# Mutating a minibinder against an ABC-type transport auxiliary lipoprotein domain

The binder covered a surface made of one face of a helix, nearby loops and the edge of a strand, with small nonpolar patches set among charged side chains. The target was an ABC-type transport auxiliary lipoprotein component domain-containing protein from unclassified Candidatus Omnitrophota, possibly a single domain of it.

Target sequence: MCCLLSGCGYTTRPGLASYLRTVHVKPFVNTIDLTQLTTATNRFPIYRHGMETEVTKAVLNRFQFTGLLRPAGAEKADCRLEGELVQFRRDALRYDADQQVEEWRLSVVVNVRFYDLHVTSETPAWEEGSLTGDTTYFERGSKAESESTALDRAIQDLARRIVERVVENW

Starting binder, 65 residues: QYYPYYNFPFPPENPDDYDFYTQMFDSMLDDGFVPEDFDVENMTKEDFEELYQKYKEWIQQQQQQ

In silico complex, binder last:
Amino acid sequence: MCCLLSGCGYTTRPGLASYLRTVHVKPFVNTIDLTQLTTATNRFPIYRHGMETEVTKAVLNRFQFTGLLRPAGAEKADCRLEGELVQFRRDALRYDADQQVEEWRLSVVVNVRFYDLHVTSETPAWEEGSLTGDTTYFERGSKAESESTALDRAIQDLARRIVERVVENW
Amino acid sequence: QYYPYYNFPFPPENPDDYDFYTQMFDSMLDDGFVPEDFDVENMTKEDFEELYQKYKEWIQQQQQQ
């Protein structure tokens, strides 16, 4: 028996079942308006058109980047990921000497459902409420950036957390 | 083949978005939102994006009812 013990074939991927190789990502849908309309004092930022589409794209790109689960067609995928955008928040973190906001936190919040299609397509293997991607950004000064740029970063953080959640608890 | 080719007549502005268009159209077919013989080959990008918005609305309606 010629066993040239090759370390390159060994991986430590706890939480990801060895038979799961492909994922089908359903489009994230927006539910923010329904959620926000139920609050009496809600002053959240207005939903940015197409945010949920950018979440879907970011999740797909993250799966391709990490390579642990490859995007696939719905008929042949080992697992399915579904979700919806439930909240977009901008919170003041810090005020300057003039009592004006100096630094913001953006938060993008989703619900996510994950299906192991080798088990069943009817009941999620797990679901996660209020999974949040966030970032901070400065309003003024040499480090200032637009809310749009910061939002892109928050969505990338969200996609990273979604993919990490998918591979973590298997 | 686990990842079918759909012959879209429009190039994505960002090449990384090709998988997005493929995934979303495959999802529409799988859900029965469009028929199996739906003609994607003659769609403009704008027509596809409108279809995609209607599909997202349809998904949300299915979840509420």

Each mutant was built on the current lead, at first the starting binder, and compared with it. Every structure and outcome here was computed, and none was measured in an assay.

## 1. D47->E

D47->E made no real difference to predicted complex formation. Neither acid had a steady contact with the target from this spot in the binder's second helix, so the added length probably had nothing to act on. D47 stayed.

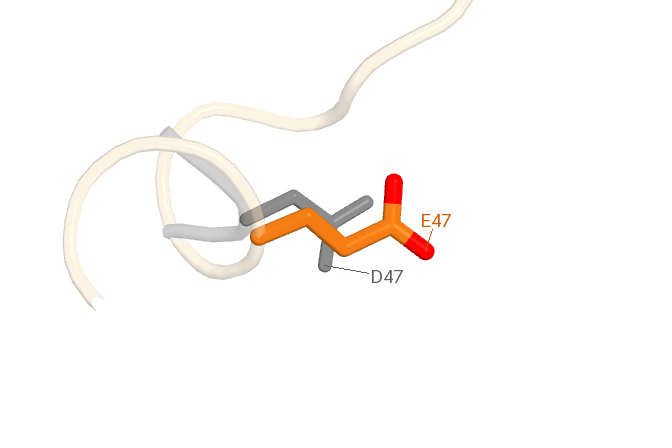
D47->E, with no target residue near enough to draw; close-ups show the old side chain in gray, the new in orange and target residues in blue. Each close-up shows one of several predicted models, with close polar atoms joined by dashes; the discussion ignores those that don't recur across predictions.

## 2. Y55->W

The Y55->W mutant was predicted to bind far worse and was dropped. From the second helix, Y55 had rested on target P27 and hydrogen-bonded to K26. The mutant could not be placed reliably on the target. Tryptophan's larger double ring may not fit beside this loop.

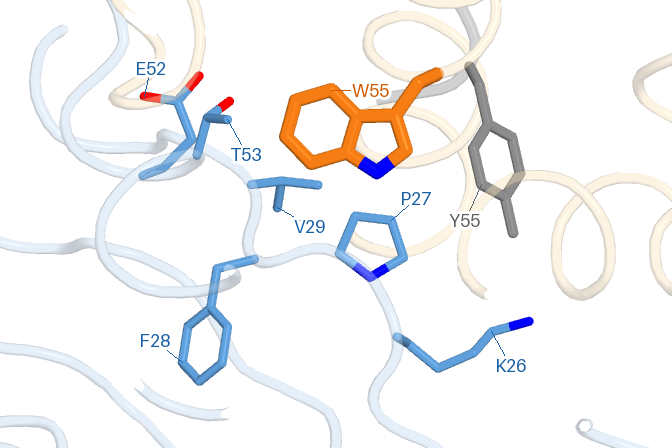
Y55->W laid onto the earlier pose, near target K26, P27 and V29.

## 3. Q23->Y + Q53->K + K56->Y

Q23->Y + Q53->K + K56->Y against the current lead: predicted far worse, not kept. In the first helix, Q23 had lain against target H24 and L60, hydrogen-bonding to H24 and the backbone of V25 and A72. In the second, Q53 had only grazed target E52, while K56 had formed a salt bridge with it, hydrogen-bonded to T53 and touched P27 and V29. No trustworthy complex emerged, and the loss could not be assigned to one mutation.

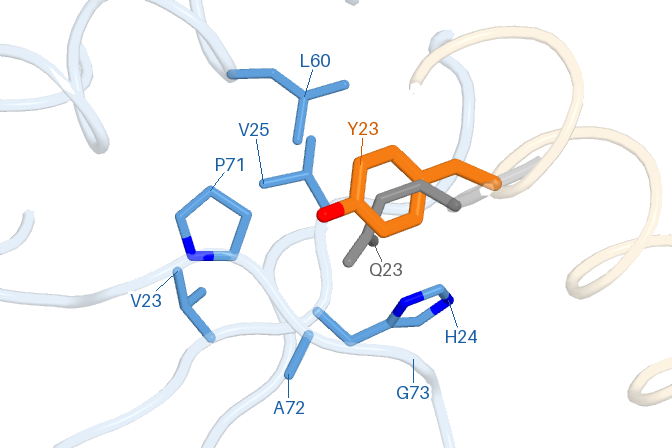
Q23->Y near target H24, V25, L60 and A72.

## 4. I59->Q

I59->Q brought a large loss in predicted complex formation and was discarded. I59, in the second helix, had covered target P27 and V29, and without it the binding position became uncertain. A polar amide was probably a poor partner for those nonpolar side chains.

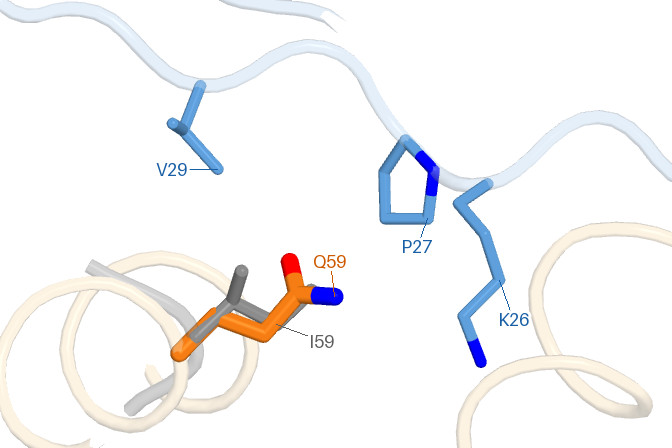
I59->Q laid onto the earlier pose, beside target K26, P27 and V29.

## 5. Y3->L

With Y3->L, the interface was predicted to be much weaker, so Y3 stayed. This tyrosine in the binder's N-terminal loop had lain over target P71 and A72. The mutant had no dependable docked structure. Leucine is hydrophobic too, which suggested that the flat ring or its hydroxyl mattered.

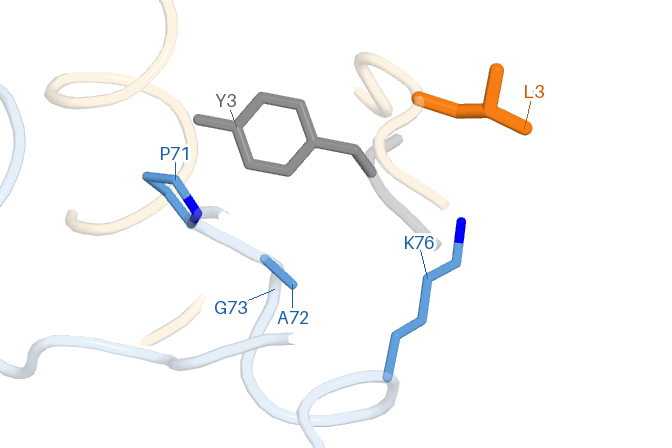
Y3->L near target P71, A72 and G73.

## 6. D17->E

D17->E against the current lead: predicted equivalent, not kept. D17, in the first helix, had formed a salt bridge with target K57, whereas E17 held no steady contact. Binder D30 gained a bridge to target K26, and Y55 lost its hydrogen bond there. The K57 bridge seemed dispensable, or else was offset.

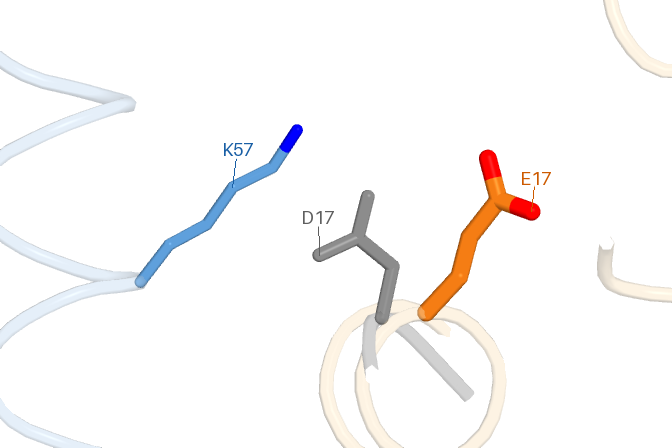
D17->E beside target K57.

## 7. Q63->R

Q63->R gave a gain in predicted complex formation and became the current lead. Late in the second helix, Q63 had only brushed target V29, E84 and R113. Arginine formed salt bridges with E82 and E84 and a hydrogen bond to the G83 backbone. Its reach and positive charge apparently suited this acidic strand enough to outweigh repulsion from target R113. Binder D30 again gained its bridge to K26 as Y55 lost its bond.

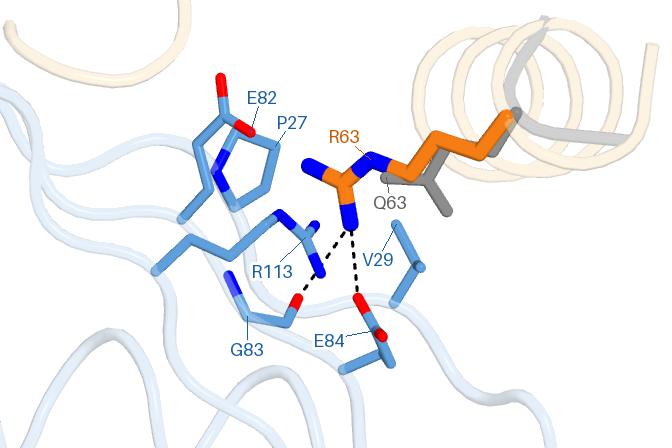
Q63->R among target E82, G83, E84 and R113.

## 8. D19->I

The D19->I mutant was predicted to bind better and took over as the current lead. D19, in the first helix, had hydrogen-bonded to target Q64. Isoleucine instead sat against Q64 and P71, and binder Q23 also reached P71. Covering the proline with a nonpolar group probably outweighed the lost bond and some contacts shed by binder Y3, Q23 and Y52.

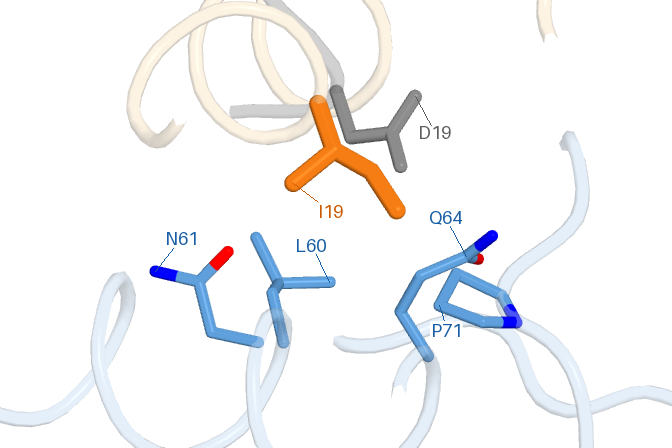
D19->I near target L60, Q64 and P71.

## 9. R63->Q

R63->Q against the current lead: predicted worse, so R63 stayed. The reversion removed the links to target E82, G83 and E84, leaving only glancing contacts. Arginine's predicted advantage therefore held with I19 present.

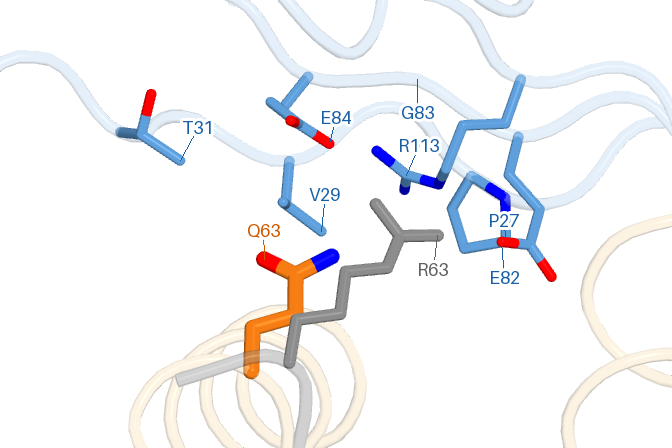
R63->Q facing target E82, G83, E84 and R113.

## 10. Y3->N

Y3->N lowered predicted complex formation and was dropped. In the current lead, Y3 had hydrogen-bonded to target Q64, while the shorter asparagine kept no steady contact. Binder I19 also lost Q64, and R63 lost E82. As with leucine, a smaller side chain seemed unable to stand in for the aromatic one.

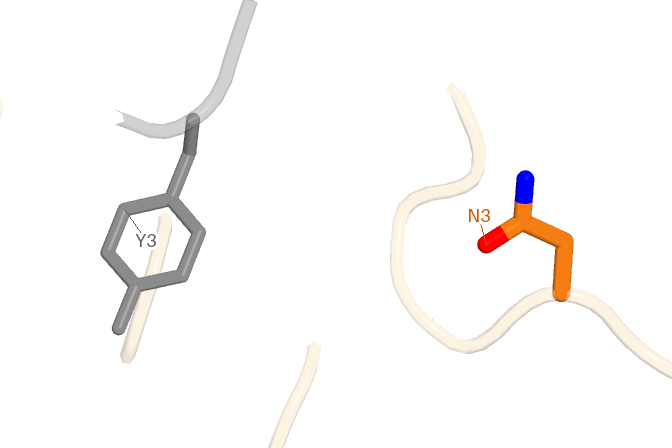
Y3->N, with the old binder laid onto the new pose and no target residue near enough to draw.

## 11. I19->N + L29->I + V34->I

For I19->N + L29->I + V34->I, predicted binding was weaker, and none was kept. N19 only skimmed target L60, Q64 and P71, and binder R63 lost its bridge to E82. Positions 29, in the first helix, and 34, in a loop, had no steady target contact before or after. Losing nonpolar cover at 19 was a plausible cause, though it was not isolated.

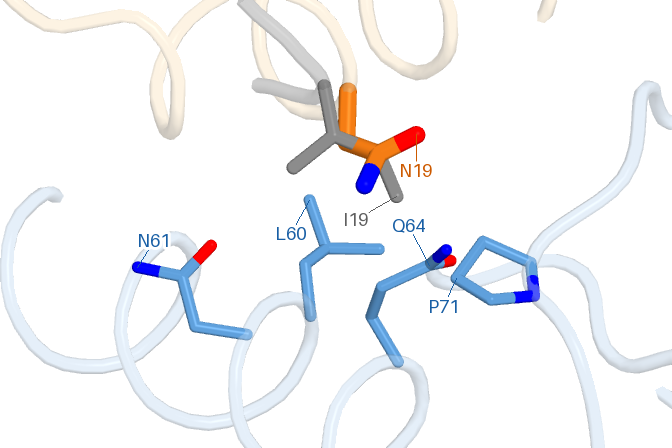
I19->N near target L60, Q64 and P71.

## 12. K56->L

K56->L against the current lead: predicted about equal, so K56 stayed. Leucine gave up the salt bridge to target E52 and the hydrogen bond to T53, but fitted against P27, V29 and E52. Binder R63 lost its E82 bridge here too, so that bridge did not look essential. Nonpolar contact may have made up for the missing polar bonds.

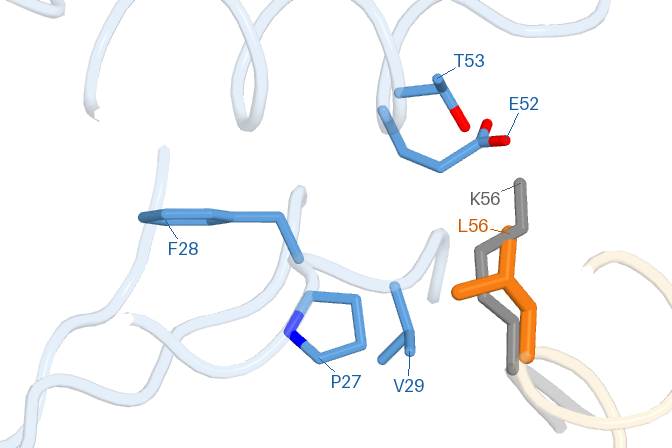
K56->L among target P27, V29, E52 and T53.

## 13. M24->Y

M24->Y caused a large drop in predicted complex formation and was rejected. M24, in the first helix, had sat against target P27 and T56. Tyrosine kept both, added V25 and L60, and hydrogen-bonded to the V25 backbone, but binder D26 lost its hold on G73 and A74. The rigid ring may have pushed the helix out of place where flexible methionine fitted. Extra contacts did not ensure a better prediction.

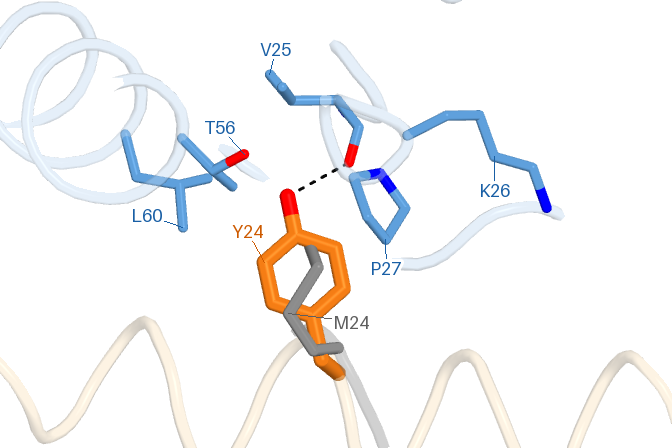
M24->Y among target V25, P27, T56 and L60.

## 14. K56->Y

The K56->Y mutant was predicted to bind worse and was set aside. Tyrosine touched target V29 and E52 and hydrogen-bonded to E52 and the N30 backbone, but lacked the salt bridge and the bond to T53. Binder S27 switched from target K26 to H24, and R63 lost E82. Since leucine had been tolerated, the ring's bulk was a likelier cause than lost charge alone.

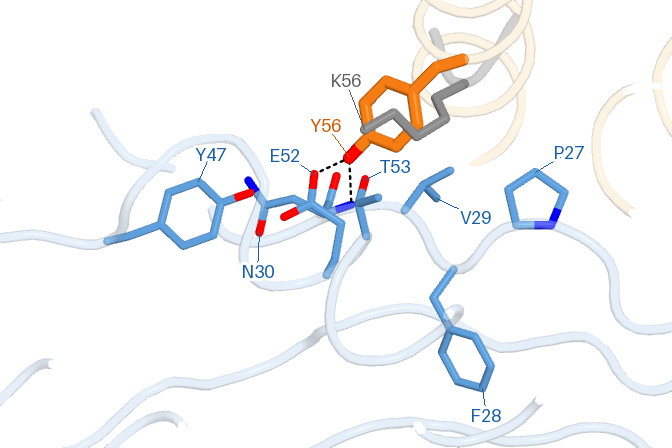
K56->Y near target V29, N30, E52 and T53.

## 15. F10->W + P11->E + Q23->S

F10->W + P11->E + Q23->S against the current lead: predicted better, and all three were carried forward. Loop positions 10 and 11 made no steady target contact in either form. S23 kept target L60 but gave up glutamine's contacts with P71 and A72. Binder Y2 gained contact with R70, and Y3 with G73 and the A72 backbone. The smaller serine may have let the N-terminus settle closer, but no mutation could be credited alone.

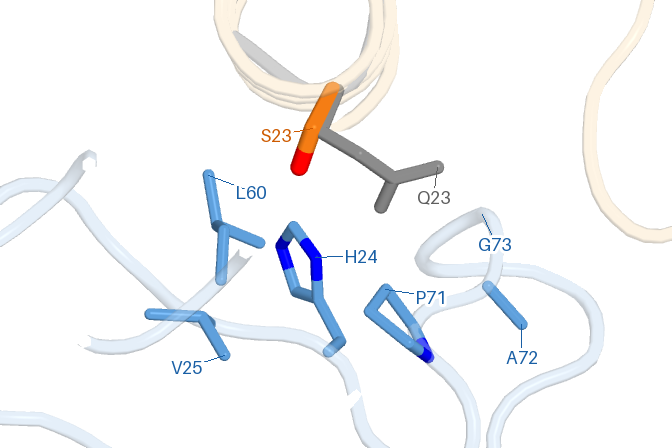
Q23->S near target L60, P71 and A72.

## 16. Y3->E + F20->L + Y52->K

Y3->E + F20->L + Y52->K sharply reduced predicted complex formation, and the current lead stood. E3 lost the target's P71–G73 loop, and binder Y2 lost its backbone bond to G73. K52, in the second helix, lost tyrosine's contacts with target P27 and T53. L20, in the first helix, still met T53, T56, K57 and L60, as F20 had. Removing the aromatic rings probably cost broad surface contact, though their shares could not be separated.

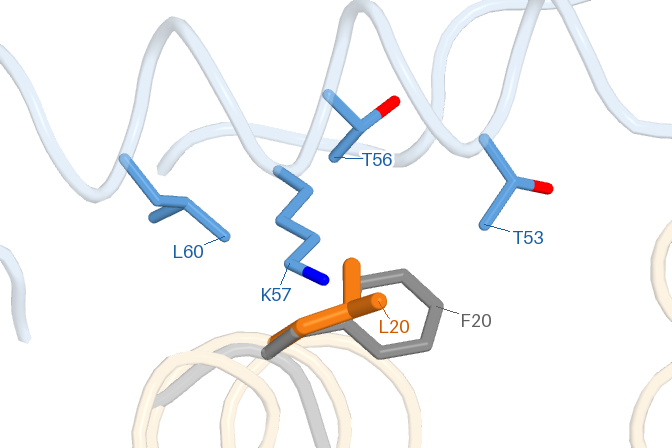
F20->L against target T53, T56, K57 and L60.

## 17. I59->R

With I59->R, the interface was predicted to be weaker, so I59 stayed. Arginine still touched target P27 and V29, reached K26 and hydrogen-bonded to the P27 backbone. However, binder S27 lost K26, Y52 lost P27 and I19 lost Q64. Together with the glutamine mutant, this suggested that the patch favored a compact nonpolar side chain.

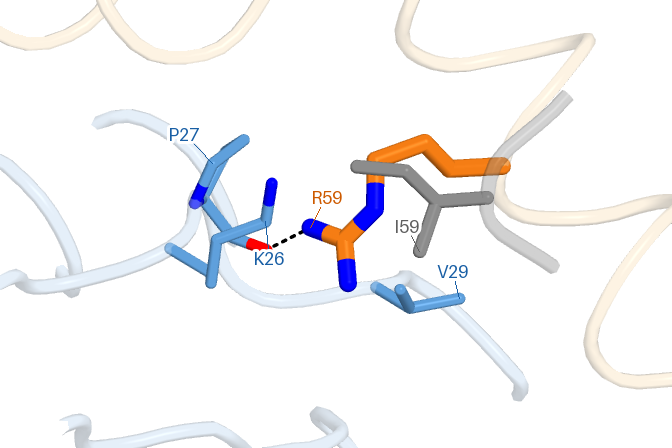
I59->R beside target K26, P27 and V29.

## 18. Y55->H

Y55->H against the current lead: predicted equivalent, not adopted. Y55 had again been hydrogen-bonding to target K26, whereas histidine lost that bond and barely reached P27. Binder K56 picked up P27, and Y52 traded it for a hydrogen bond to T53. The K26 bond thus seemed optional, making size the likelier problem with tryptophan.

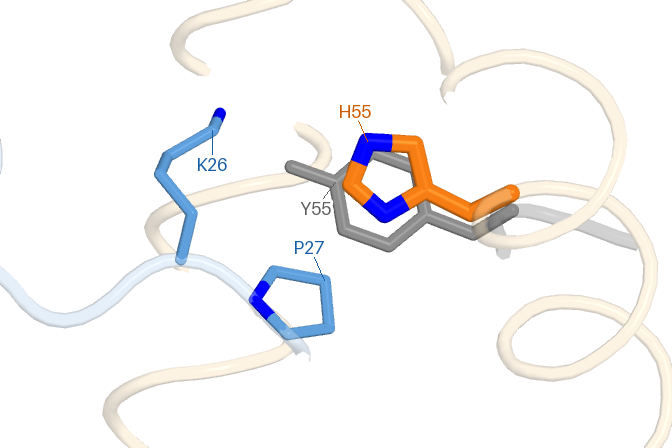
Y55->H beside target K26 and P27.

## The final design and the target's preferences

The best design was mutant 15, carrying F10->W + P11->E + D19->I + Q23->S + Q63->R. It was predicted to bind far better than the start, with a confidently modelled interface.

Final binder: QYYPYYNFPWEPENPDDYIFYTSMFDSMLDDGFVPEDFDVENMTKEDFEELYQKYKEWIQQQRQQ

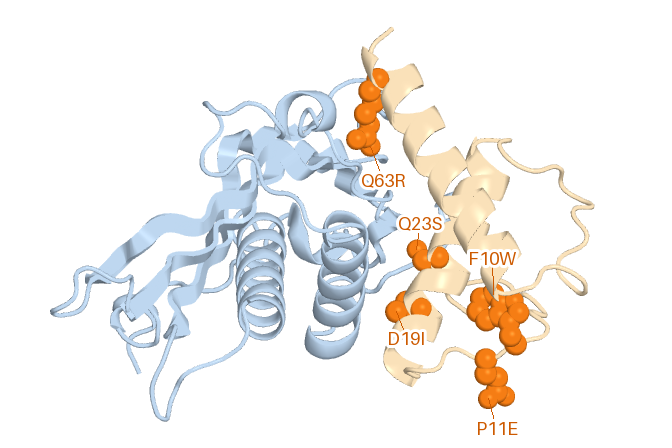
The whole final complex, with the target pale blue, the binder pale orange and side chains that differ from the start as orange spheres.

The predictions favored close-fitting nonpolar cover of the target's two prolines. Around target P27, this meant isoleucine at binder position 59, also covering V29, and flexible methionine at 24. Around target P71, it meant tyrosine at binder position 3 and isoleucine at 19. Binder F20 lay along the target helix and Y52 against P27 and T53, while a small serine sat at 23, but none of these was tested alone.

Charge was favored at binder position 63, where arginine reached the target's acidic strand and, in the final model, bonded to E84 and the G83 backbone. Other polar contacts looked negotiable, since binder positions 17, 55 and 56 tolerated glutamate, histidine and leucine, respectively. The predictions argued against polar or charged replacements for I59, smaller side chains in place of Y3, and added aromatic bulk at 24, 55 or 56, even when it brought new contacts.